# Mutations in an antibody Fv against ComF operon protein 2

The target was ComF operon protein 2 from Sporolactobacillus: MIIHNMMEDAVKDILEKQWGNLSISCYCSECKMDVLAMSLNRLKPHYIRNRAGMMYTKANLMTEQSRATILTAIVESSKVVSAHPCHR

The starting Fv, with VH and VL each numbered sequentially, was: VH: QVQLVQSGAEVKKPGASVKVSCRASGYSIRDYGFSWVRQAPGQGLEWMGWIIPADGQTDYSQKLQGRVTMTTDTSTNTVYMELRTLQSDDTAVYYCARRYDGPEDDPNYEKQYVWGQGTTVTVSS VL: DVVMTQSPLSLPVTLGQPASISCRSSQSNLLSPLLNNINWFQQGPGQSPRRLIYKISNRDSGVPDRFSGSGSGTDFTLKISRVEAEDVGVYYCMQSFQTPHTFGGGTKVEIK

Computed backbone of the complex, before any changes:
């Protein structure tokens, strides 16, 4: 039995699609992971353990408002990472 | 110095392919995003796509989807753009550009958006 | 695709006088936090483009402070407070918040 946070999938999907559109100072893998981690910490998790919950949660996360909320967290996190890139 | 040096001019026939190279010096391409932009004679700028060398992610203009491929070679610090099935209206100057939106006066980055010198591709029968 | 509409297409200017270039995006969706990803480029005759402004109003390194950008929503402006001879060329706005990234049609600035 596995508990899964659907926000990890949703945030990662949006970050990958939008990564090249971000205004950021470093596009390396470490900075991308820092943005991902910080974004997840700004958002409430959506834990599930079955396939029916997975389908329902995925549909809710695909709304325009939910995608905008996730992208806002990504942009705010990217500002922090751009100011203090950790890989120096 | 932060530079992008592109490969030389090319003359092609319709139906051929072209692969333009864009070599970076003074920094690692793994830290940056890159865009390809073209400009037909007497025309404005047209975005072709971006590539992120760190993971090879790309996104292409829908107009060019299926004909364009962007790649990198980190061992030679080079970004590539290949355009297949060339037509006469693909005649243009092709630019690579490095993307960076960092703090003003960063001592490690002299320029925040760096363009290559351009590569002229002429498609004629 | 987001259409970027520039005006004027041609802008003859007098040295030392101000100049202003307008750009409007077709995008009206205000939910995207990336809508501020608006850039301005300058291209001199026979040269590669150079970025002047990113995120509406931030100057790139080495860009003189006589260049300024402003705007909100769908309307954006590039201003040159006192035009110098080296400012001749074609100016482009560009949105980078949505694929494909799109440029305006260009504004040719020339000294009259």
């Amino acid at each position: 039995m596995i508990i899964h946070n659907m926000m990890e999938d949703a945030v990662k999907d949006i970050l990958e699609k939008q990564w090249g559109n971000l205004s950021i100072s470093c596009y390396c893998s470490e900075c991308k992971m820092d943005v991902l981690a910080m974004s997840l910490n700004r958002l409430k998790p959506h834990y599930i353990r079955n396939r029916a919950g997975m389908m329902y949660t995925k549909a809710n996360l695909m709304t325009e408002q939910s995608r905008a909320t996730i992208l806002t967290a990504i942009v705010e996190s990217s500002k922090v990472v751009s100011a203090h890139p950790c890989h120096r | 110095q932060v530079q992008l040096v592109q490969s030389g001019a090319e003359v092609k026939k319709p139906g051929a392919s072209v692969k333009v190279s864009c070599r970076a010096s003074g920094y690692s391409i793994r830290d940056y995003g890159f865009s390809w932009v073209r400009q037909a004679p007497g025309q404005g700028l047209e975005w072709m796509g971006w590539i992120i060398p760190a993971d090879g992610q790309t996104d292409y203009s829908q107009k060019l989807q299926g004909r364009v491929t962007m790649t990198t070679d980190t061992s030679t610090n080079t970004v590539y753009m290949e355009l297949r099935t060339l037509q006469s209206d693909d005649t243009a100057v092709y630019y690579c550009a490095r993307r960076y939106d960092g703090p003003e006066d960063d001592p490690n980055y002299e320029k925040q958006y760096v363009w290559g010198q351009g590569t002229t591709v002429t498609v004629s029968s | 695709d987001v259409v970027m509409t520039q005006s004027p297409l041609s802008l003859p200017v007098t040295l030392g006088q101000p100049a202003s270039i307008s750009c409007r995006s077709s995008q009206s969706n205000l939910l995207s936090p990336l809508l501020n990803n608006i850039n301005w480029f300058q291209q001199g005759p026979g040269q590669s483009p150079r970025r002047l402004i990113y995120k509406i109003s931030n100057r790139d390194s080495g860009v003189p402070d006589r260049f300024s950008g402003s705007g909100s929503g769908t309307d954006f402006t590039l201003k040159i407070s006192r035009v110098e001879a080296e400012d001749v060329g074609v100016y482009y706005c560009m949105q980078s918040f949505q694929t494909p990234h799109t440029f305006g049609g260009g504004t040719k600035v020339e000294i009259k």

Binding was never measured, and all the structures and outcomes here are computed predictions.

Candidate 1. For VH D31N + VL F97L, we'd expect weaker binding than for the starting design, our first reference. VH N31 kept the contact with target C26 and the backbone hydrogen bond to Y27, and VL position 97 stayed peripheral. Elsewhere, VL P33 left target L71 and V75 as VL L35 moved in, but the contacts offered no clear cause.

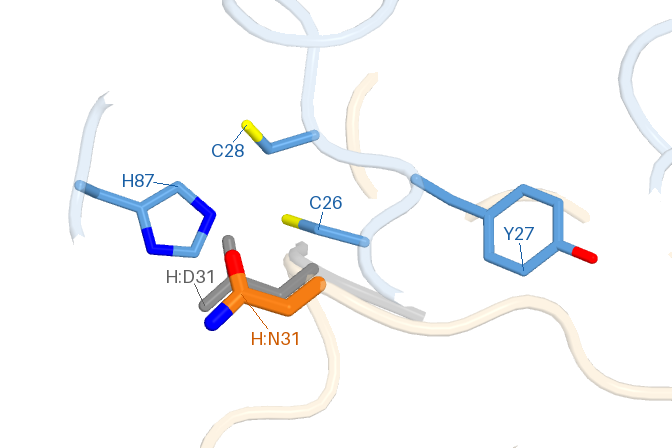
VH D31N is shown by target C26, Y27 and C28, with the old side chain gray, the new one orange and target residues blue. Only one of the repeated predictions is pictured each time, with dashes for its possible hydrogen bonds; some don't hold up in repeat predictions, and the text doesn't count them.

Candidate 2. When introduced into this binder, VH Q57R + VL L34V impaired predicted binding. The arginine gained a salt bridge and a hydrogen bond with target E16, while the shorter valine kept target V75 but lost L71. VL P33 lost both, so poorer hydrophobic packing may have outweighed the new charge pair.

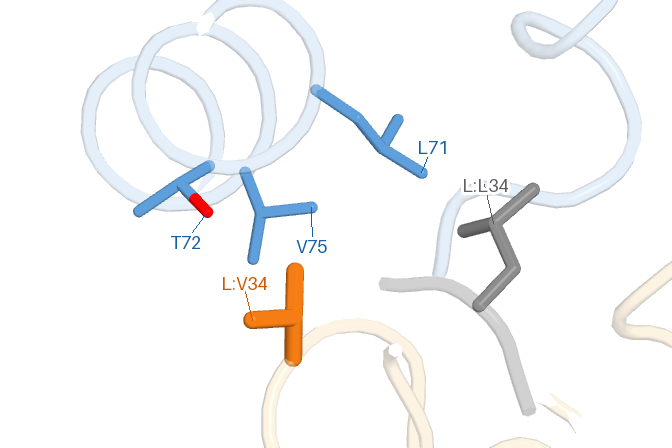
VL L34V is shown by target L71, T72 and V75, with the old binder laid onto the new pose.

Candidate 3. The sequence containing VH R99M + VL N37H was predicted to bind more loosely. VL H37 preserved the hydrogen bond to the target N21 backbone and added contacts with L22 and S23. Methionine, however, could not replace the hydrogen bond that VH R99 had donated to the target G20 backbone, a plausible source of the loss.

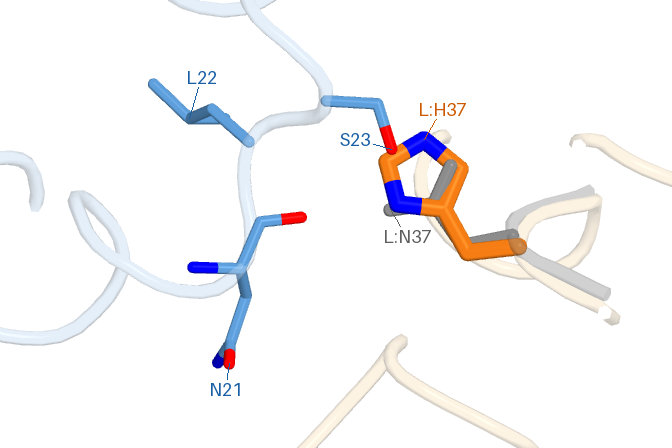
VL N37H is shown beside target N21, L22 and S23.

Candidate 4. For VH Y32S + VL N29S, expected binding was on par with the reference. VH Y32 had only grazed target Y27, as did its replacement, and VL position 29 gave up a faint contact with target E64. Neither original side chain seemed to contribute much.

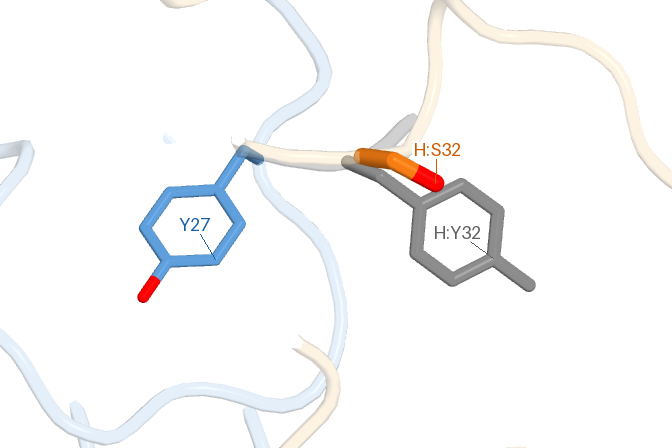
VH Y32S is shown near target Y27.

Candidate 5. Introducing VH Q57K + VH D101N severely impaired predicted binding. In the reference, D101 in CDR-H3 hydrogen-bonded to target S23, while VH Q57 lay at the edge of target E16 and K32. The variant could not be placed reliably on the target, leaving no new contacts to explain the loss.

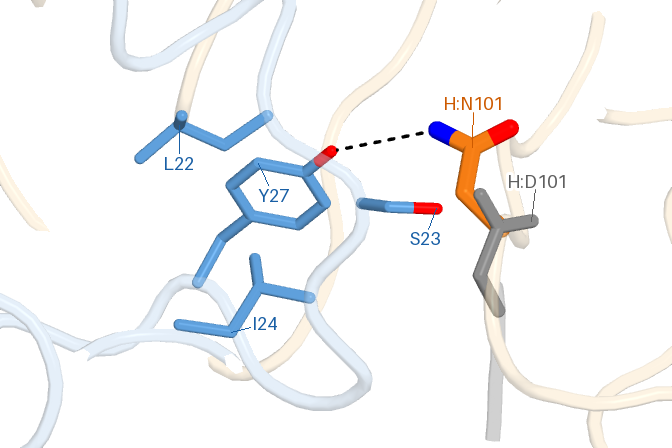
VH D101N is shown with target L22, S23, I24 and Y27.

Candidate 6. The sequence containing VH Q57N + VL P33M was predicted to bind more tightly and became the reference. In CDR-H2, the shorter amide of N57 hydrogen-bonded to both the backbone and side chain of target E16. VL M33 gave up proline's contacts with target L71 and V75, but VL L30 and L31 now reached L71, and VL L30 also met target A68. The new hydrogen bonds, a rearranged CDR-L1, or both could have been responsible.

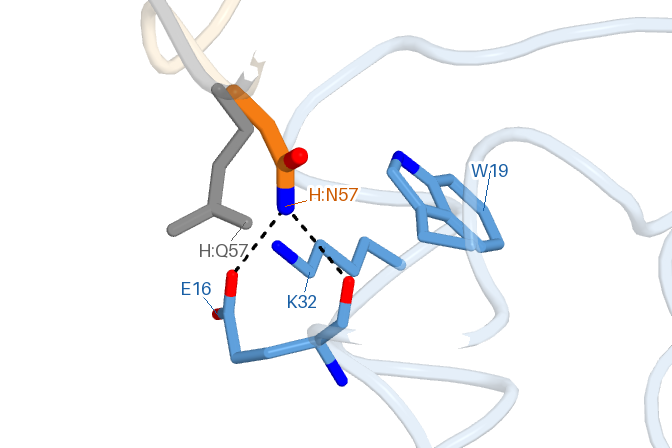
VH Q57N is shown with target E16, W19 and K32.

Candidate 7. For VH D101T + VL L34I, we'd expect weaker binding than for the new reference. Threonine still touched target S23 but lacked aspartate's hydrogen bonds to S23 and the S25 backbone. VL I34 traded target T72 for A68, and its neighbours VL L30 and L35 lost hydrophobic contacts. Either beta-branched residue may have fitted its loop poorly.

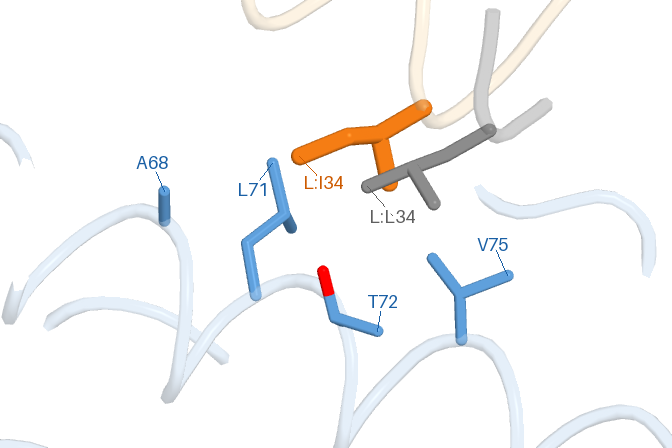
VL L34I is shown against target A68, L71, T72 and V75.

Candidate 8. In this binder, VH A54R + VH D101T greatly impaired predicted binding. No trustworthy model of the complex emerged. VH A54 had rested against target C28, and since the other D101T candidate suffered less, a bulky arginine may have been hard to accommodate there.

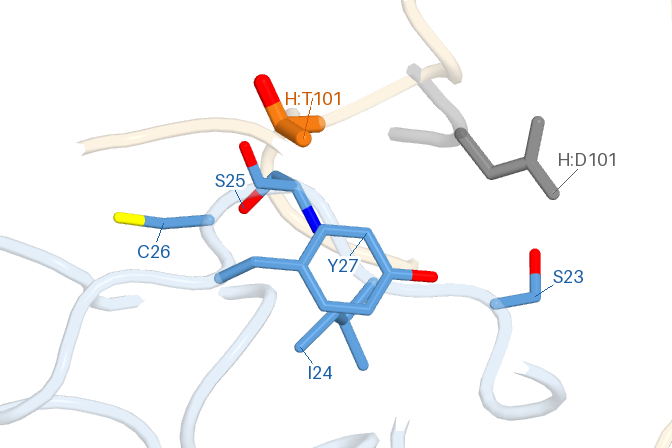
VH D101T is shown by target S23, I24 and S25, with the variant laid onto the earlier design's pose.

Candidate 9. The sequence containing VH R30Y + VL F97L was predicted to bind far more loosely. Tyrosine turned a marginal contact into packing against target C28 and a hydrogen bond to S29, while VL L97 remained peripheral. Yet VL L30, L34 and L35 lost target L71, V75 and L22, respectively, which may have cost more than the tyrosine gained.

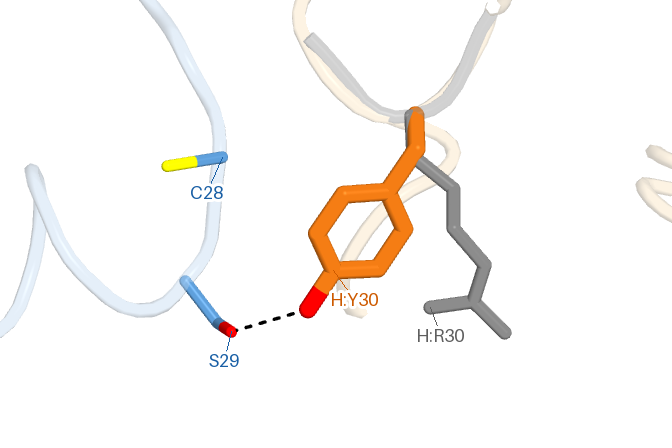
VH R30Y is shown beside target C28 and S29.

Candidate 10. For VL L31S + VL S96K, expected binding was weaker than the reference's. The small serine gave up leucine's packing against target Q18 and L71, and VL L34 lost target V75. Lysine brought a charge near target G20, N21, L22 and Y27 without finding a partner. Both changes could have hurt.

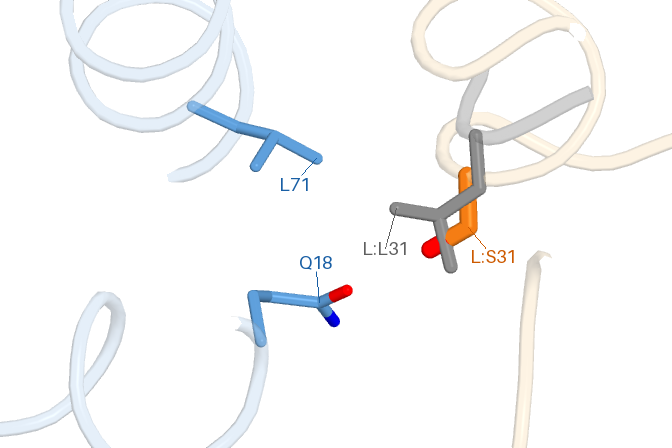
VL L31S is shown with target Q18 and L71.

Candidate 11. Introducing VH A54D + VH D106S had essentially no effect on predicted binding, so neither was kept. VH D54 retained the contact with target C28 and added hydrogen bonds to the backbone and side chain of S29. VH S106 brushed target S25 and S82, where aspartate had made no lasting contact. The contacts did not explain why the extra bonds brought no net gain.

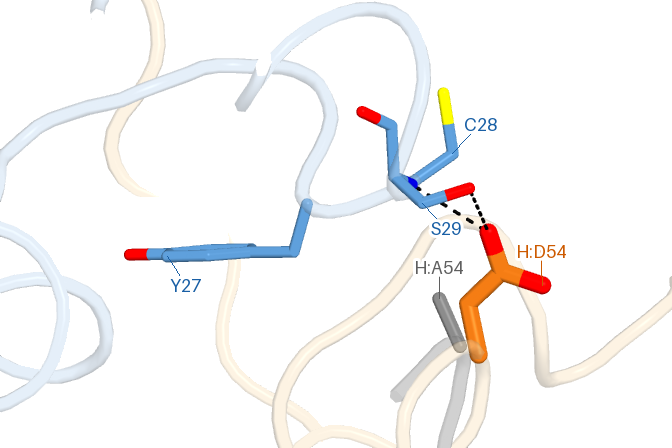
VH A54D is shown by target Y27, C28 and S29.

Candidate 12. The sequence containing VH G33L + VH D55G bound more loosely in the prediction. Leucine added packing against target G20 and Y27. Removing VH D55 relieved a close approach to the negative target E16 but broke the salt bridge to K32, and VH N57 lost its bond to the E16 backbone. Those losses, or crowding at VH position 33, may have dominated.

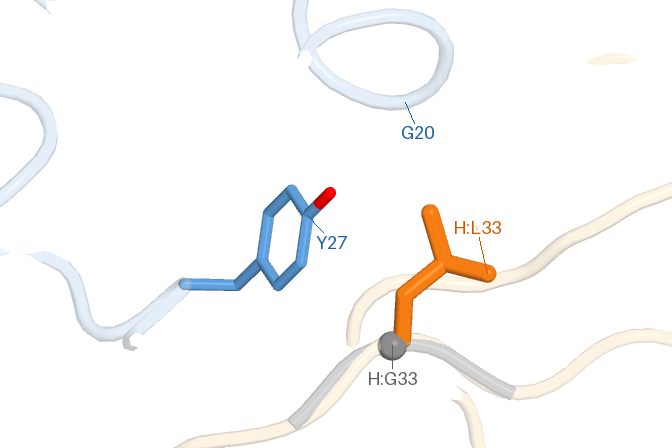
VH G33L is shown with target G20 and Y27.

Candidate 13. For VH Y32K + VL L30Y, we'd expect binding on par with the reference, which stayed in place. VH position 32 still only skimmed target Y27. VL Y30 kept target A68 and exchanged packing against L71 for a hydrogen bond to T72, apparently an even trade.

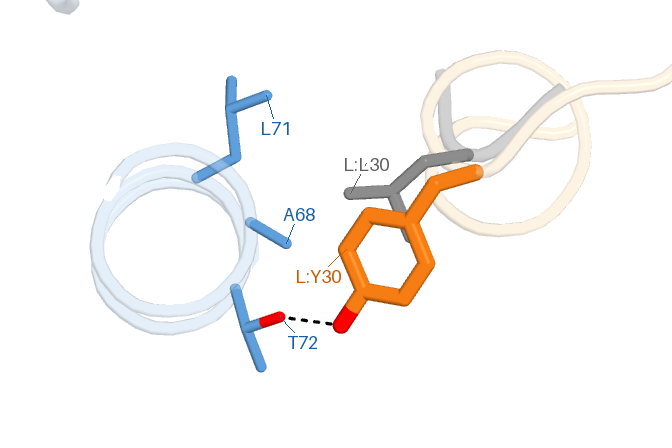
VL L30Y is shown against target A68, L71 and T72.

Candidate 14. When introduced together, VH Y27R + VH A54D improved predicted binding, and this became the reference. VH D54 again hydrogen-bonded to the backbone and side chain of target S29, now also packing against it, and VH D101 gained contact with target I24. VH position 27 made no lasting target contact before or after. Because A54D had brought no gain alongside D106S, either Y27R helped indirectly or D106S may have masked a benefit.

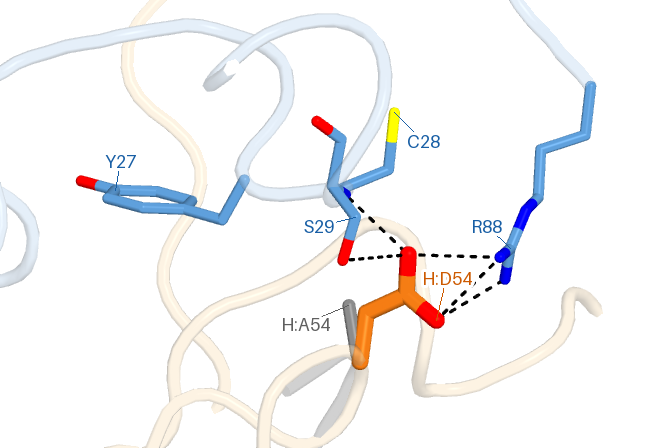
VH A54D is shown with target Y27, C28, S29 and R88.

Candidate 15. The sequence containing VH D101L + VL K55H was predicted to bind far more loosely. In the reference, VH D101 hydrogen-bonded along target S23 to S25, and VL K55 bonded to the S23 backbone. The variant had no dependable binding geometry, perhaps because two polar partners of this target loop were replaced at once.

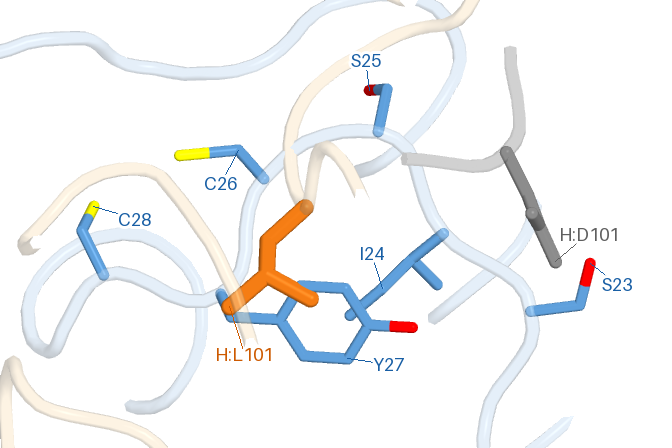
VH D101L is shown along target S23 to C28, with the variant laid onto the earlier design's pose.

Candidate 16. For VH Y32I + VL T99Y, expected binding was much weaker than the reference's. VH I32 lost a faint contact with target Y27, while VL Y99 pressed against target G20, where threonine had only brushed N21. Hydrogen bonds from VH W50 to target N21 and from VH N57 to the target E16 backbone disappeared, suggesting that the large ring may have disturbed CDR-H2.

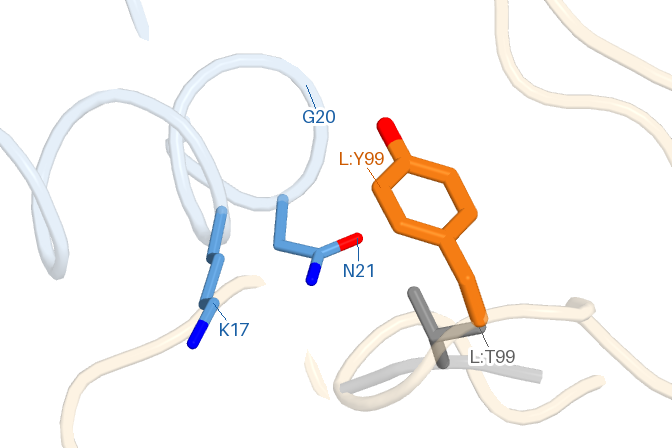
VL T99Y is shown near target K17, G20 and N21.

Candidate 17. Introducing VH G33Q + VH D54S impaired predicted binding. Serine kept both hydrogen bonds to target S29 but no longer packed against it. Glutamine bonded to the target G20 backbone and packed against G20 and Y27, yet VH W50, VH D101 and VL L35 each lost a contact. As with leucine, a side chain at VH position 33 may have unsettled the surrounding fit.

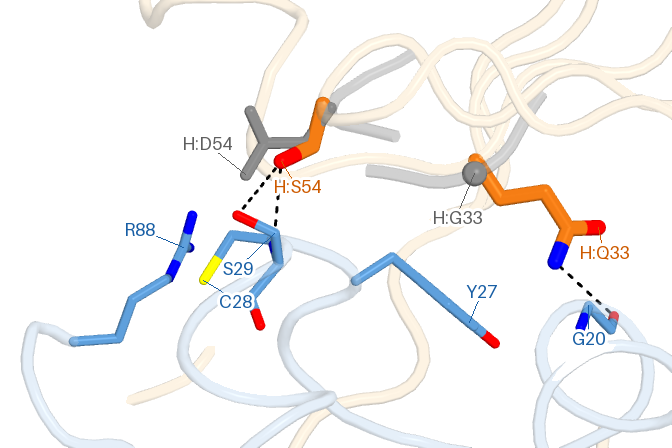
VH G33Q + VH D54S is shown with target G20, Y27, C28 and S29.

The best design overall was candidate 14, carrying VH Y27R + VH A54D + VH Q57N + VL P33M. It was predicted to bind far better than the start, with moderate confidence in the modelled interface.

Its sequence was: VH: QVQLVQSGAEVKKPGASVKVSCRASGRSIRDYGFSWVRQAPGQGLEWMGWIIPDDGNTDYSQKLQGRVTMTTDTSTNTVYMELRTLQSDDTAVYYCARRYDGPEDDPNYEKQYVWGQGTTVTVSS VL: DVVMTQSPLSLPVTLGQPASISCRSSQSNLLSMLLNNINWFQQGPGQSPRRLIYKISNRDSGVPDRFSGSGSGTDFTLKISRVEAEDVGVYYCMQSFQTPHTFGGGTKVEIK

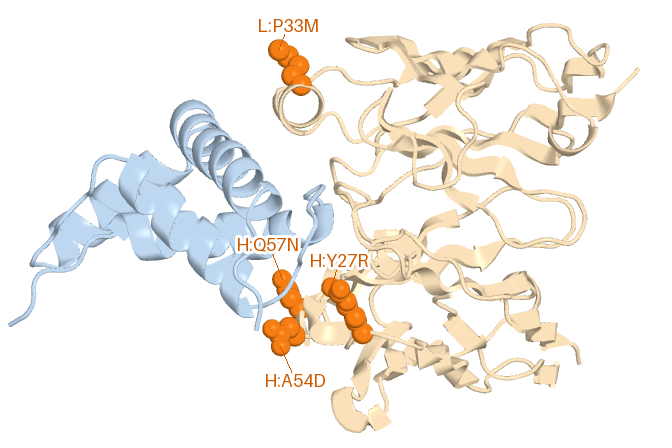
The final complex is shown with the target pale blue, the binder pale orange and side chains that differ from the start as orange spheres.

Since mutations came in pairs, preferences at single positions remain inferences. Along target E16 to K32, the predictions favored precisely placed polar groups: VH N57 for E16, VH R99 for G20 and Y27, VH D101 and VL K55 for S23, VH D54 for S29, and VH D55 for K32. VH W50, VL N37 and VL H101 supplied hydrogen bonds to target N21, while VH I52 packed against target W19 and Y27. On the target helix spanning A68 to V75, the predictions favored hydrophobic cover from VL L30, L31, L34 and L35, with tyrosine tolerated at VL position 30.

The predictions disfavored candidates that replaced VH D101, R99 or D55, shortened VL L31 or L34, put long positive side chains at VH position 54 or 57, or added bulk at VH G33 or VL T99. A new contact seldom paid off when established hydrogen bonds or leucine packing were lost with it.